# A minibinder for a single-stranded DNA-binding protein

The target was a single-stranded DNA-binding protein from an unclassified Nitratiruptor.

Target sequence: MFNKVIMVGNLTRDIELRYTGSGMAIAKSAIATNRRYKTQSGEQKEETCFIDITLFGRAAEIANQYLSKGRKVLIEGRLVYEQWVDQNGNKRSKHSIAVDNLQMLGGREEGTTAVPNEPRASAQPQPTPAQPVQKPEIPEINIDDDEIPF

Starting binder sequence: SPPGYEIPDEAAELMLAFMRKKLAQIVAARRAGEDFADHASTVMILLRRLLRYASPRERRRARRAVRLYLAQ

Computed backbone of the complex, before any changes:
């Protein structure tokens, strides 16, 4: 089973922060992403996709502190199906993205995957600036279209 | 964005920053003897999109990030 969504786009509204009864933070917003292309006749077209996003825990608090409507971000997460009963008793549903990781430029970036209750074999490393290589220059390696030996 | 580049530079910079984070996570997982397949898949997705659709400058930056990882 595999479910991964990666999007770059702009927040369409400010972060709405709230807390569960257990005290976990939940941040909600939405992201818009654009695709530009030309038709066969040469006409330029643009498609916009909108989807709600949800961040949890520390990542929700960080998003509320640093993000606002219009900010461009990368999100990585899972497509989820949400269901609830509205104030009129009607069943409602939508698809949204449960954000696992958030990337910003020029700021701190935190992912929702740091939740302590998740079974993990190890803690994820914190992103840090890479230290420069201290020894001979990096060999010229062709990496185009090829498999990368990880 | 310029004609011929589906990924604007600002988006490519976000993708590159995230790819670097994933590369660091692979290094840490290898040292801990842990699974890194999900991180590696994410790197390959980002790298292939950058190399095909980003500007020449951002493509060079993506290749350099992978070269630095491989030199470790």
């Amino acid at each position: 089973m595999f479910n991964k969504v990666i999007m770059v786009g702009n927040l369409t509204r400010d972060i709405e922060l709230r807390y569960t009864g257990s005290g976990m933070a939940i941040a909600k917003s939405a992201i818009a992403t654009n695709r530009r292309y030309k038709t066969q006749s040469g006409e330029q077209k643009e498609e916009t996709c909108f989807i709600d996003i949800t961040l949890f825990g520390r990542a929700a608090e960080i998003a509320n502190q640093y993000l606002s409507k219009g900010r461009k971000v990368l999100i990585e997460g899972r497509l989820v199906y949400e269901q609830w009963v509205d104030q009129n008793g009607n069943k409602r549903s939508k698809h949204s993205i449960a954000v696992d990781n958030l990337q910003m430029l020029g700021g701190r970036e935190e992912g929702t995957t740091a939740v302590p209750n998740e079974p993990r074999a190890s803690a994820q490393p914190q992103p840090t600036p890479a230290q420069p290589v201290q020894k001979p220059e990096i060999p010229e390696i062709n990496i185009d279209d090829d498999e990368i030996p990880f | 964005s310029p004609p011929g580049y589906e990924i604007p530079d600002e988006a490519a910079e976000l993708m590159l920053a995230f790819m670097r984070k994933k590369l660091a996570q692979i290094v840490a997982a290898r040292r801990a003897g842990e699974d890194f397949a999900d991180h590696a898949s994410t790197v390959m997705i980002l790298l292939r999109r950058l190399l095909r659709y980003a500007s020449p400058r951002e493509r060079r930056r993506a290749r350099r990030a992978v070269r630095l990882y491989l030199a470790q």

However plausible they seem, the structures and binding effects described here were predicted, not measured.

## The binder's helices against the target's strands and tail

The first candidate put tyrosine in place of the binder's Asp38, isoleucine in place of Leu46 and arginine in place of Leu51, all on helix 2. Asp38 had formed a salt bridge with target Lys4, close to the like charge of Glu76. Leu46 had rested on target Ile6, and Leu51 had grazed target Ile143 and Asp144. Predicted binding was far weaker than for the starting design, which remained the baseline. No reliable pose emerged to show which edit was responsible.

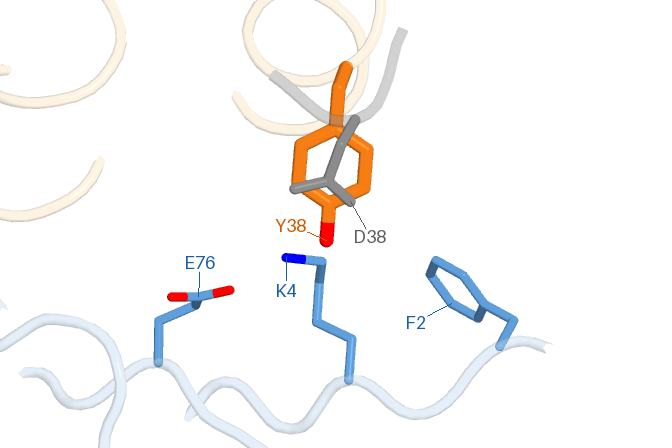
Tyrosine in place of Asp38, overlaid on the baseline pose near target Phe2, Lys4 and Glu76, with the old side chain gray, the new one orange and target residues blue. These views use one predicted model apiece and draw its polar contacts as dashes; some don't hold up in repeat predictions, and the text doesn't count them.

Next came methionine in place of Leu46 and leucine in place of Tyr69. Leu46 had contacted target Ile6, while Tyr69, on helix 3, had lain against the target's terminal Phe150 and hydrogen-bonded to its backbone. The predicted effect was strongly negative, and the binder's placement was uncertain. A leucine side chain offers neither a ring nor a hydrogen bond, which may have contributed.

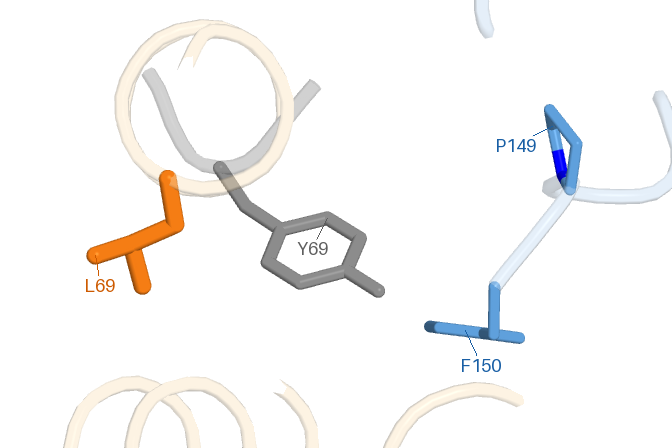
Leucine in place of Tyr69, overlaid on the baseline pose beside target Pro149 and Phe150.

The third candidate carried valine in place of Phe18, serine in place of Gln25 and lysine in place of Arg63. From helix 1, Phe18 had covered target Leu74, Glu76, Asn101 and Gln103. Gln25 had no regular partner, and Arg63 had touched target Ile143 and paired with Asp144. The candidate came out far behind in the prediction, without a dependable pose. Valine was plausibly too small to span the strand residues beneath the ring, although its effect was not isolated.

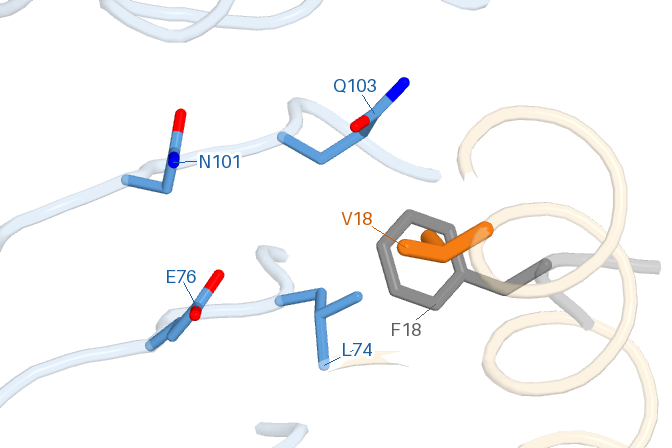
Valine in place of Phe18, with target Leu74, Glu76, Asn101 and Gln103.

Isoleucine in place of Glu10 was combined with alanine in place of Leu14 and methionine in place of Arg63. Glu10 had leaned on target Lys72, and Leu14 had nestled among target Lys72, Val73, Gln103, Met104 and Leu105. Arg63 had met target Ile143 and Asp144. These edits were predicted to diminish binding greatly. The new contacts could not be established, but shrinking Leu14 to alanine probably removed much nonpolar packing, whatever the other edits did.

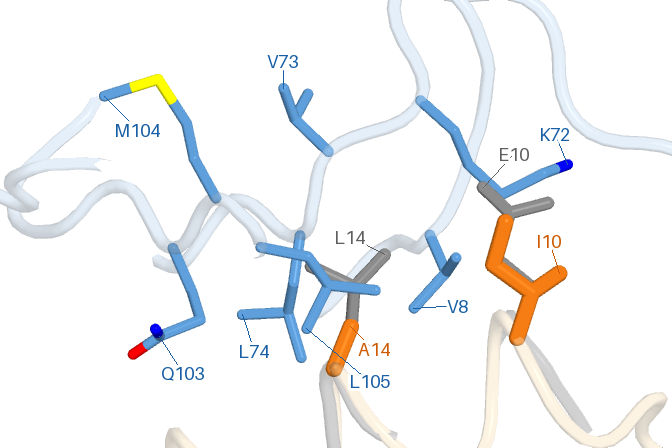
Alanine in place of Leu14 and isoleucine in place of Glu10, overlaid on the baseline pose near target Lys72, Val73, Gln103, Met104 and Leu105.

Another candidate had arginine in place of Ala17, which had sat against target Gln103, and isoleucine in place of Leu51, at the fringe of target Ile143 and Asp144. Predicted binding was much weaker, and no clear arrangement of the complex resulted. A long, charged side chain might have crowded the spot that alanine occupied, but no contacts were available to confirm this.

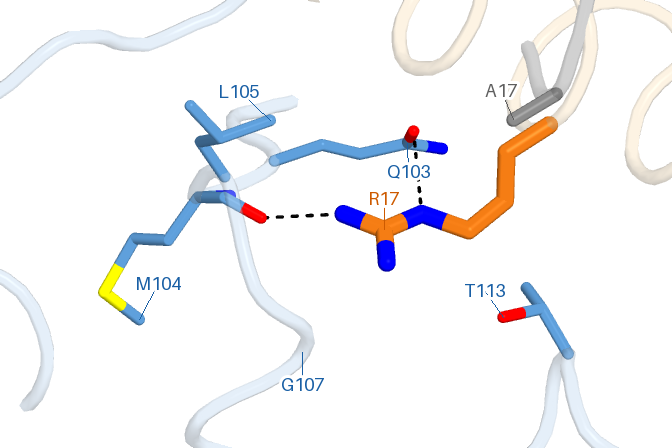
Arginine in place of Ala17, near target Gln103, Met104 and Leu105.

Glutamate in place of Leu14 was then paired with aspartate in place of Thr42. Leu14 had filled the patch between target Lys72 and Leu105, while Thr42 had only brushed target Lys4 and Ile6. The pair fell far behind in the prediction and could not be placed reliably. Burying a carboxylate is costly, and both this result and the alanine one fitted a need for a sizeable hydrophobic residue at position 14, though neither tested it alone.

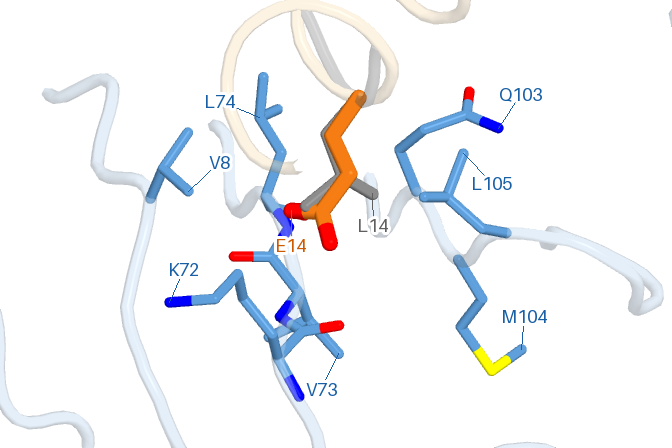
Glutamate in place of Leu14, overlaid on the baseline pose near target Val8, Lys72, Leu74, Gln103 and Leu105.

## Around the target's Lys4, Arg35 and Lys72

The seventh candidate made a single edit, serine in place of Thr42, the helix 2 residue in slight contact with target Lys4 and Ile6. The predicted effect was positive, and this design became the baseline. Ser42 hydrogen-bonded to target Lys4 and Glu76. The binder's Ser41 and Asp38 backbone also gained hydrogen bonds to that lysine, and its Met44 reached target Asp146. Removing threonine's methyl group probably let the hydroxyl turn toward the charged pair and the helix settle closer.

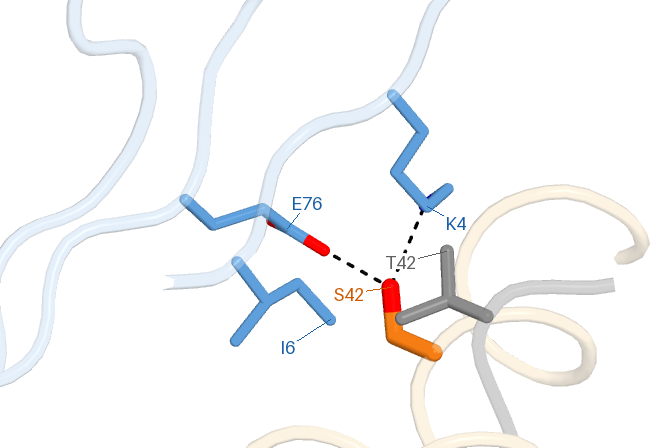
Serine in place of Thr42, with target Lys4, Ile6 and Glu76.

In the binder's N-terminal loop, glutamate was tried in place of Tyr5, which had lain along target Arg35 and Arg36. Predicted binding was far weaker. Glu5 formed a salt bridge with target Arg35, while binder Ser41 lost its hydrogen bond to target Lys4. These changes did not readily explain so large a loss, but they showed that a new charge pair was no guarantee of improvement.

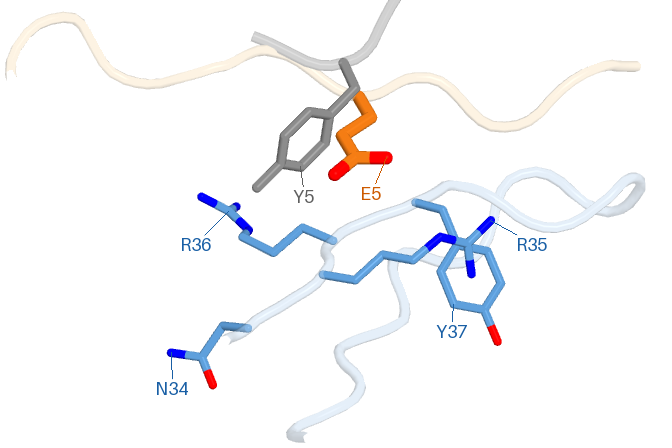
Glutamate in place of Tyr5, with target Asn34, Arg35, Arg36 and Tyr37.

Glycine in place of Glu13 came with glutamine in place of Arg67. Glu13 had touched target Leu105, whereas Arg67 had no lasting contact in this baseline. The candidate came out behind in the prediction. Gln67 met target Ile138, but Gly13 had no partner, and binder Met44 parted from target Asp146. Glycine may have cost both packing and helix stability, though the two edits were not separated.

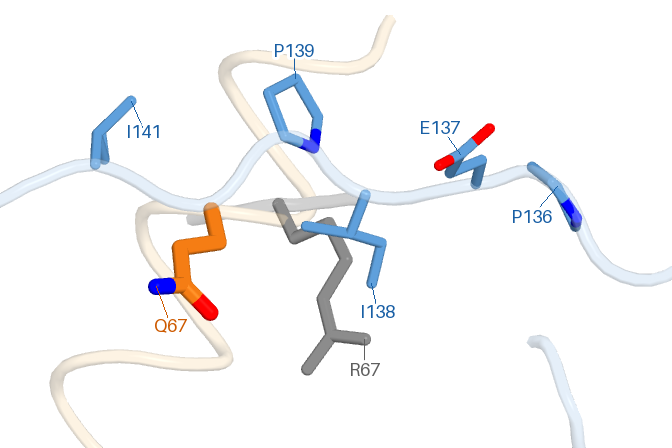
Glutamine in place of Arg67, near target Ile138, Pro139 and Ile141.

The tenth candidate introduced aspartate in place of Ala11, histidine in place of Arg48 and glutamate in place of Arg49. Ala11 had rested on target Val8. Arg48 had held target Asp146 through packing, a salt bridge and a hydrogen bond to its backbone, and Arg49 had no consistent partner. Together the edits were predicted to boost binding, and all three entered the baseline.

Asp11 kept the Val8 contact and formed a salt bridge with target Lys72, as the binder's Glu10 now did too. Binder Ser1 and Pro2 engaged target Arg35, while neither His48 nor Glu49 held on to the target. Charge pairing at Lys72 may have outweighed the loss at Asp146, but the gain belonged to the combination.

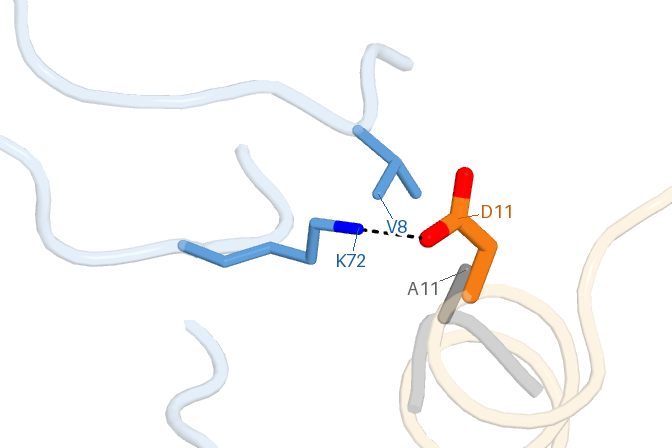
Aspartate in place of Ala11, with target Val8 and Lys72.

## The target's Phe150 and the binder's N-terminal loop

Aspartate in place of Arg30 was tested with glutamine in place of Arg63. Arg30 had pressed against target Phe150 and hydrogen-bonded to its backbone, and Arg63 had touched target Ile143. The predicted effect was negative. Neither new residue kept a stable contact, the binder shifted, and its Ile26, Phe36 and Ala40 all came away from Phe150. One likely contributor was that aspartate, short and negative, could not replace arginine as a hydrogen-bond donor to the acidic tail.

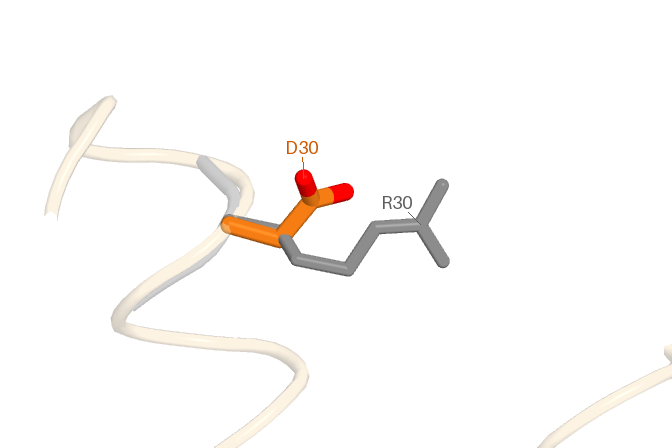
Aspartate in place of Arg30, with the baseline binder overlaid on the new pose and no target residue near enough to draw.

The following candidate had lysine in place of Pro3, which had skimmed target Tyr37 and Lys38, and leucine in place of Arg64, which had no persistent contact. Predicted binding was essentially unchanged, so the baseline stood. Lys3 made a backbone-to-backbone hydrogen bond with target Lys38, binder Ser1 lost its bond to target Arg35, and Leu64 stayed unengaged. The loop seemed to have traded one attachment for another.

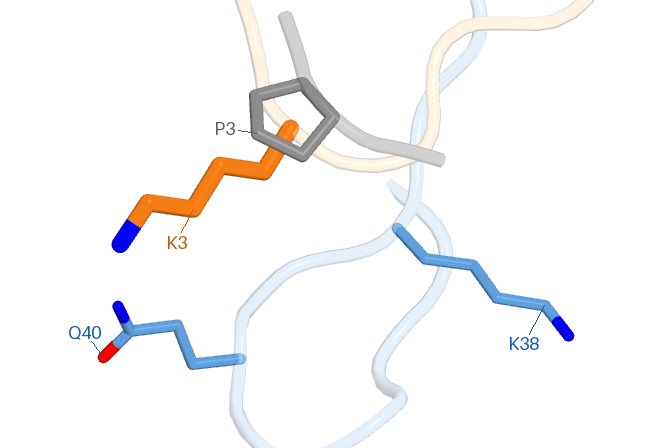
Lysine in place of Pro3, with target Lys38 and Gln40.

## The strand surface around target Leu74 and its margins

Glutamate in place of Gly4 accompanied lysine in place of Phe18. Gly4 had lightly touched target Arg36, Tyr37 and Lys38, while Phe18 had spread across target Leu74, Glu76, Asn101 and Gln103. The edits were predicted to diminish binding sharply, and the pose was unresolved. Lysine might in principle have paired with Glu76, but this result and the earlier valine one suggested that the site favored a broad hydrophobic ring. Accompanying edits left doubt in both cases.

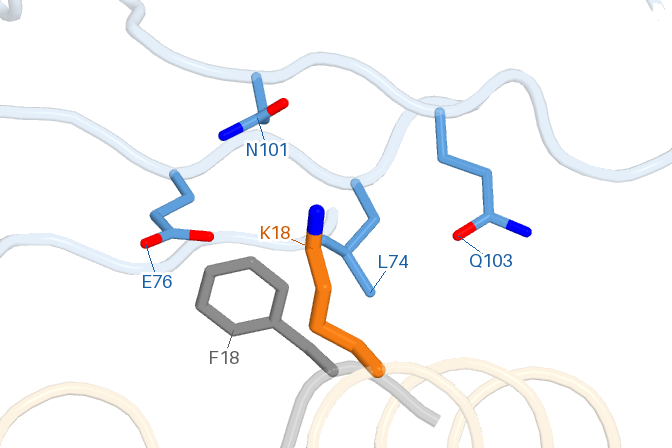
Lysine in place of Phe18, with target Leu74, Glu76, Asn101 and Gln103.

The fourteenth candidate put phenylalanine in place of Met15 and threonine in place of Ile45. Met15 had made glancing contact with target Val8 and Leu74, and Ile45 had sat on target Ile6. It came out far behind in the prediction, with no trustworthy pose. The rigid ring may have fitted poorly, or the smaller, more polar threonine may have covered Ile6 less well.

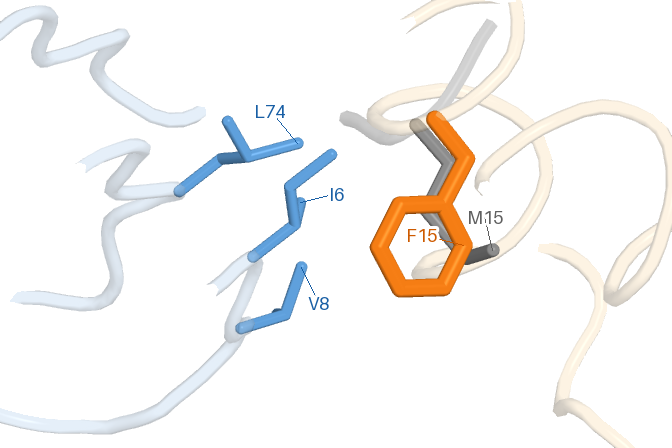
Phenylalanine in place of Met15, with target Ile6, Val8 and Leu74.

Glutamine was then used in place of both Pro3 and Gly4. Each had been in loose contact with target Tyr37 and Lys38, and Gly4 also with Arg36. The predicted effect was about neutral, and neither edit was kept. Gln3 settled against target Tyr37, while Gln4 remained peripheral. Farther away, binder His48, Arg64 and Arg67 gained contacts with the target's tail, but binder Ser1 and Pro2 lost theirs around target Arg35. The gains and losses apparently balanced.

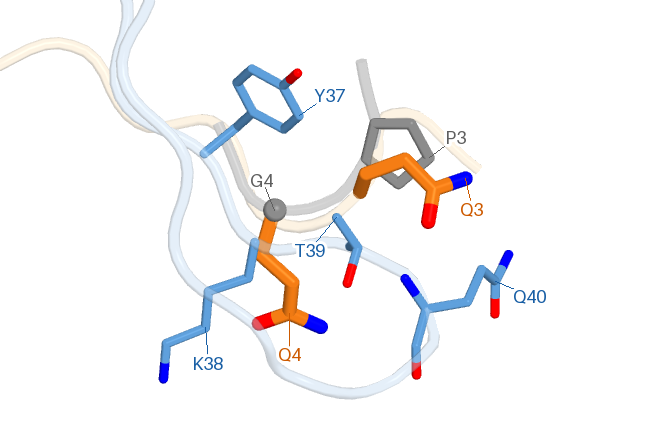
Glutamine in place of Pro3 and Gly4, with target Tyr37, Lys38, Thr39 and Gln40.

## Nonpolar contacts on the tail and the strands

Arginine in place of both Tyr5 and Leu51 was joined by glutamate in place of Leu70. Tyr5 had contacted target Arg35, Leu51 target Ile143, and Leu70 target Ile141 and Pro149. The candidate came out roughly level in the prediction and was not adopted. In a shifted pose, Arg5 lay near the like charge of target Arg35, Arg51 had no regular partner, and Glu70 touched target Ile143. Binder Ser1 lost its bond to Arg35, and target Phe150 lost its packing with Ile26 and its hydrogen bond from Arg30. The contacts did not explain why so much disruption was tolerated.

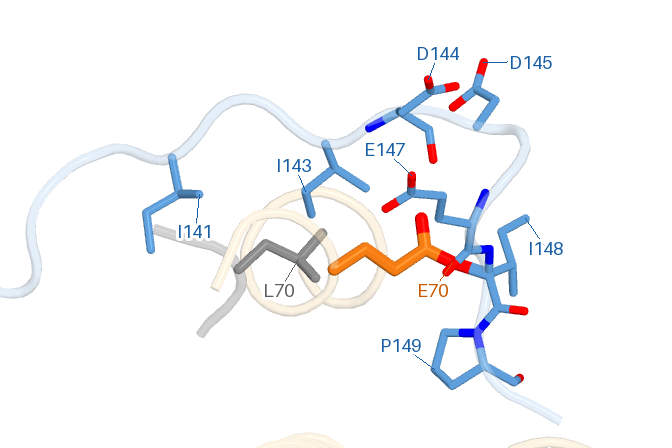
Glutamate in place of Leu70, near target Ile141, Ile143, Ile148 and Pro149.

Phenylalanine in place of Ile45, a residue that had rested on target Ile6, was examined alone. Predicted binding was weaker. Phe45 still contacted Ile6, so the added bulk had found no new partner. Together with the threonine candidate, this suggested that a medium-sized aliphatic side chain fitted the spot better than either a ring or a small polar group.

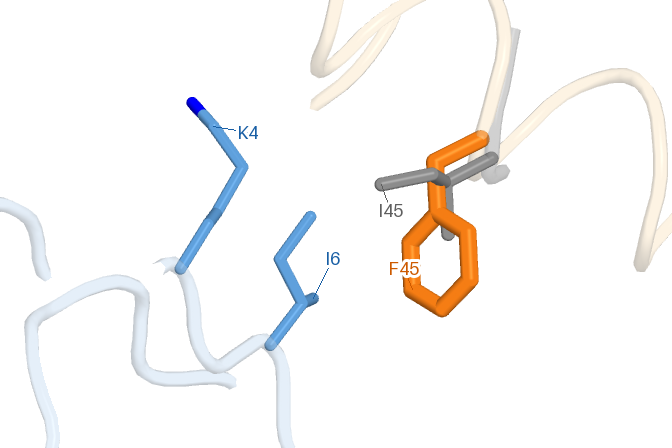
Phenylalanine in place of Ile45, with target Lys4 and Ile6.

Another single edit put lysine in place of Ile26, which had lined the site for target Phe150. The predicted effect was negative. Lys26 made no sustained contact, and as the pose moved, binder Arg30 released Phe150 and Ser1 released target Arg35. Binder Arg20 instead reached target Ile148 and the Phe150 backbone, and Gly4 made a backbone hydrogen bond with target Lys38. A charge in the hydrophobic lining had probably disrupted the seat for Phe150, and the substitute contacts did not make up for it.

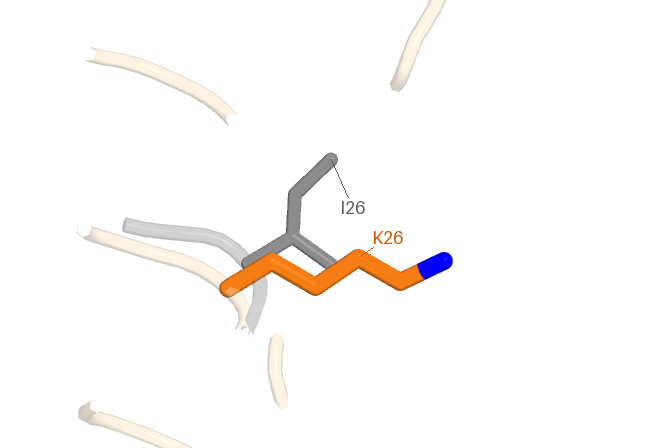
Lysine in place of Ile26, with the baseline binder overlaid on the new pose and no target residue within drawing range.

Leucine in place of Glu10 was paired with asparagine in place of Glu58. Glu10 had lain against target Lys72 and Leu105 and formed a salt bridge with the lysine, whereas Glu58 had no stable contact. Predicted binding was stronger, and both edits were kept. Leu10 only grazed the same two residues and Asn58 remained unengaged, so the contacts did not account for the gain. Binder Asp11 still paired with Lys72, perhaps making a second acid there dispensable.

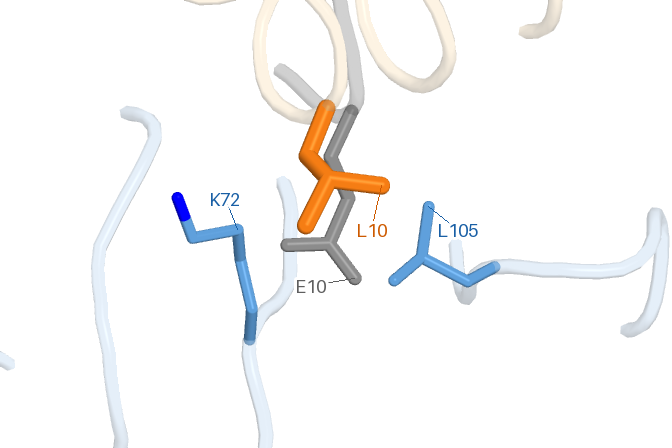
Leucine in place of Glu10, with target Lys72 and Leu105.

## The interface as a whole

That candidate was the best overall and came out far ahead of the starting design in the prediction, with a confidently modelled interface. It differed from the start by Leu10, Asp11, Ser42, His48, Glu49 and Asn58.

Final binder sequence: SPPGYEIPDLDAELMLAFMRKKLAQIVAARRAGEDFADHASSVMILLHELLRYASPRNRRRARRAVRLYLAQ

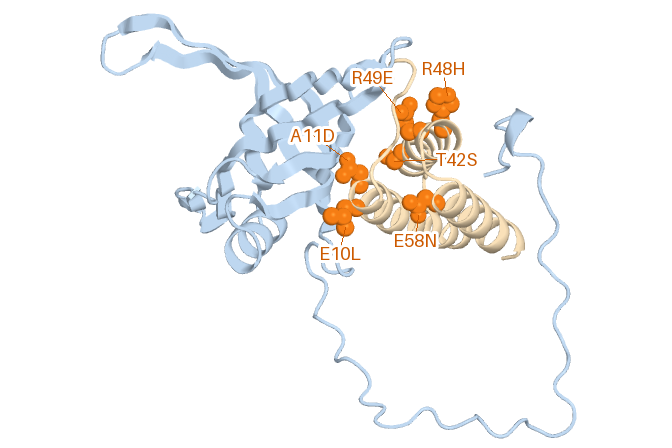
The whole final complex, with the target pale blue, the binder pale orange and the side chains that differ from the start as orange spheres.

On the target's strands, the predictions favored well-fitted hydrophobic binder residues: leucine at position 14 between target Lys72 and Leu105, phenylalanine at 18 over Leu74, a small residue at 17, and aliphatic side chains at 45 and 46 against Ile6. Beside these, they favored short polar partners for the target's charges. Ser42, bridging target Lys4 and Glu76, was the only improvement traced to a single edit. Binder Asp38 and Asp11 paired with target Lys4 and Lys72, respectively.

For the target's tail, the favored design surrounded Phe150 with binder Ile26, Arg30, Phe36, Ala40, Val43, Met44 and Tyr69, while helix 3 met the tail's isoleucines. The loop positions 3 and 4 tolerated some polar replacements without predicted benefit.

Single edits argued against glutamate at binder position 5, lysine at 26 and phenylalanine at 45. Combined edits argued, less directly, against shrinking or charging Leu14 and Phe18, placing glycine at 13 or arginine at 17, reversing the charge at 30 and removing the ring at 69. Overall, the predictions favored preserving the hydrophobic fit while adjusting the polar contacts at its edges.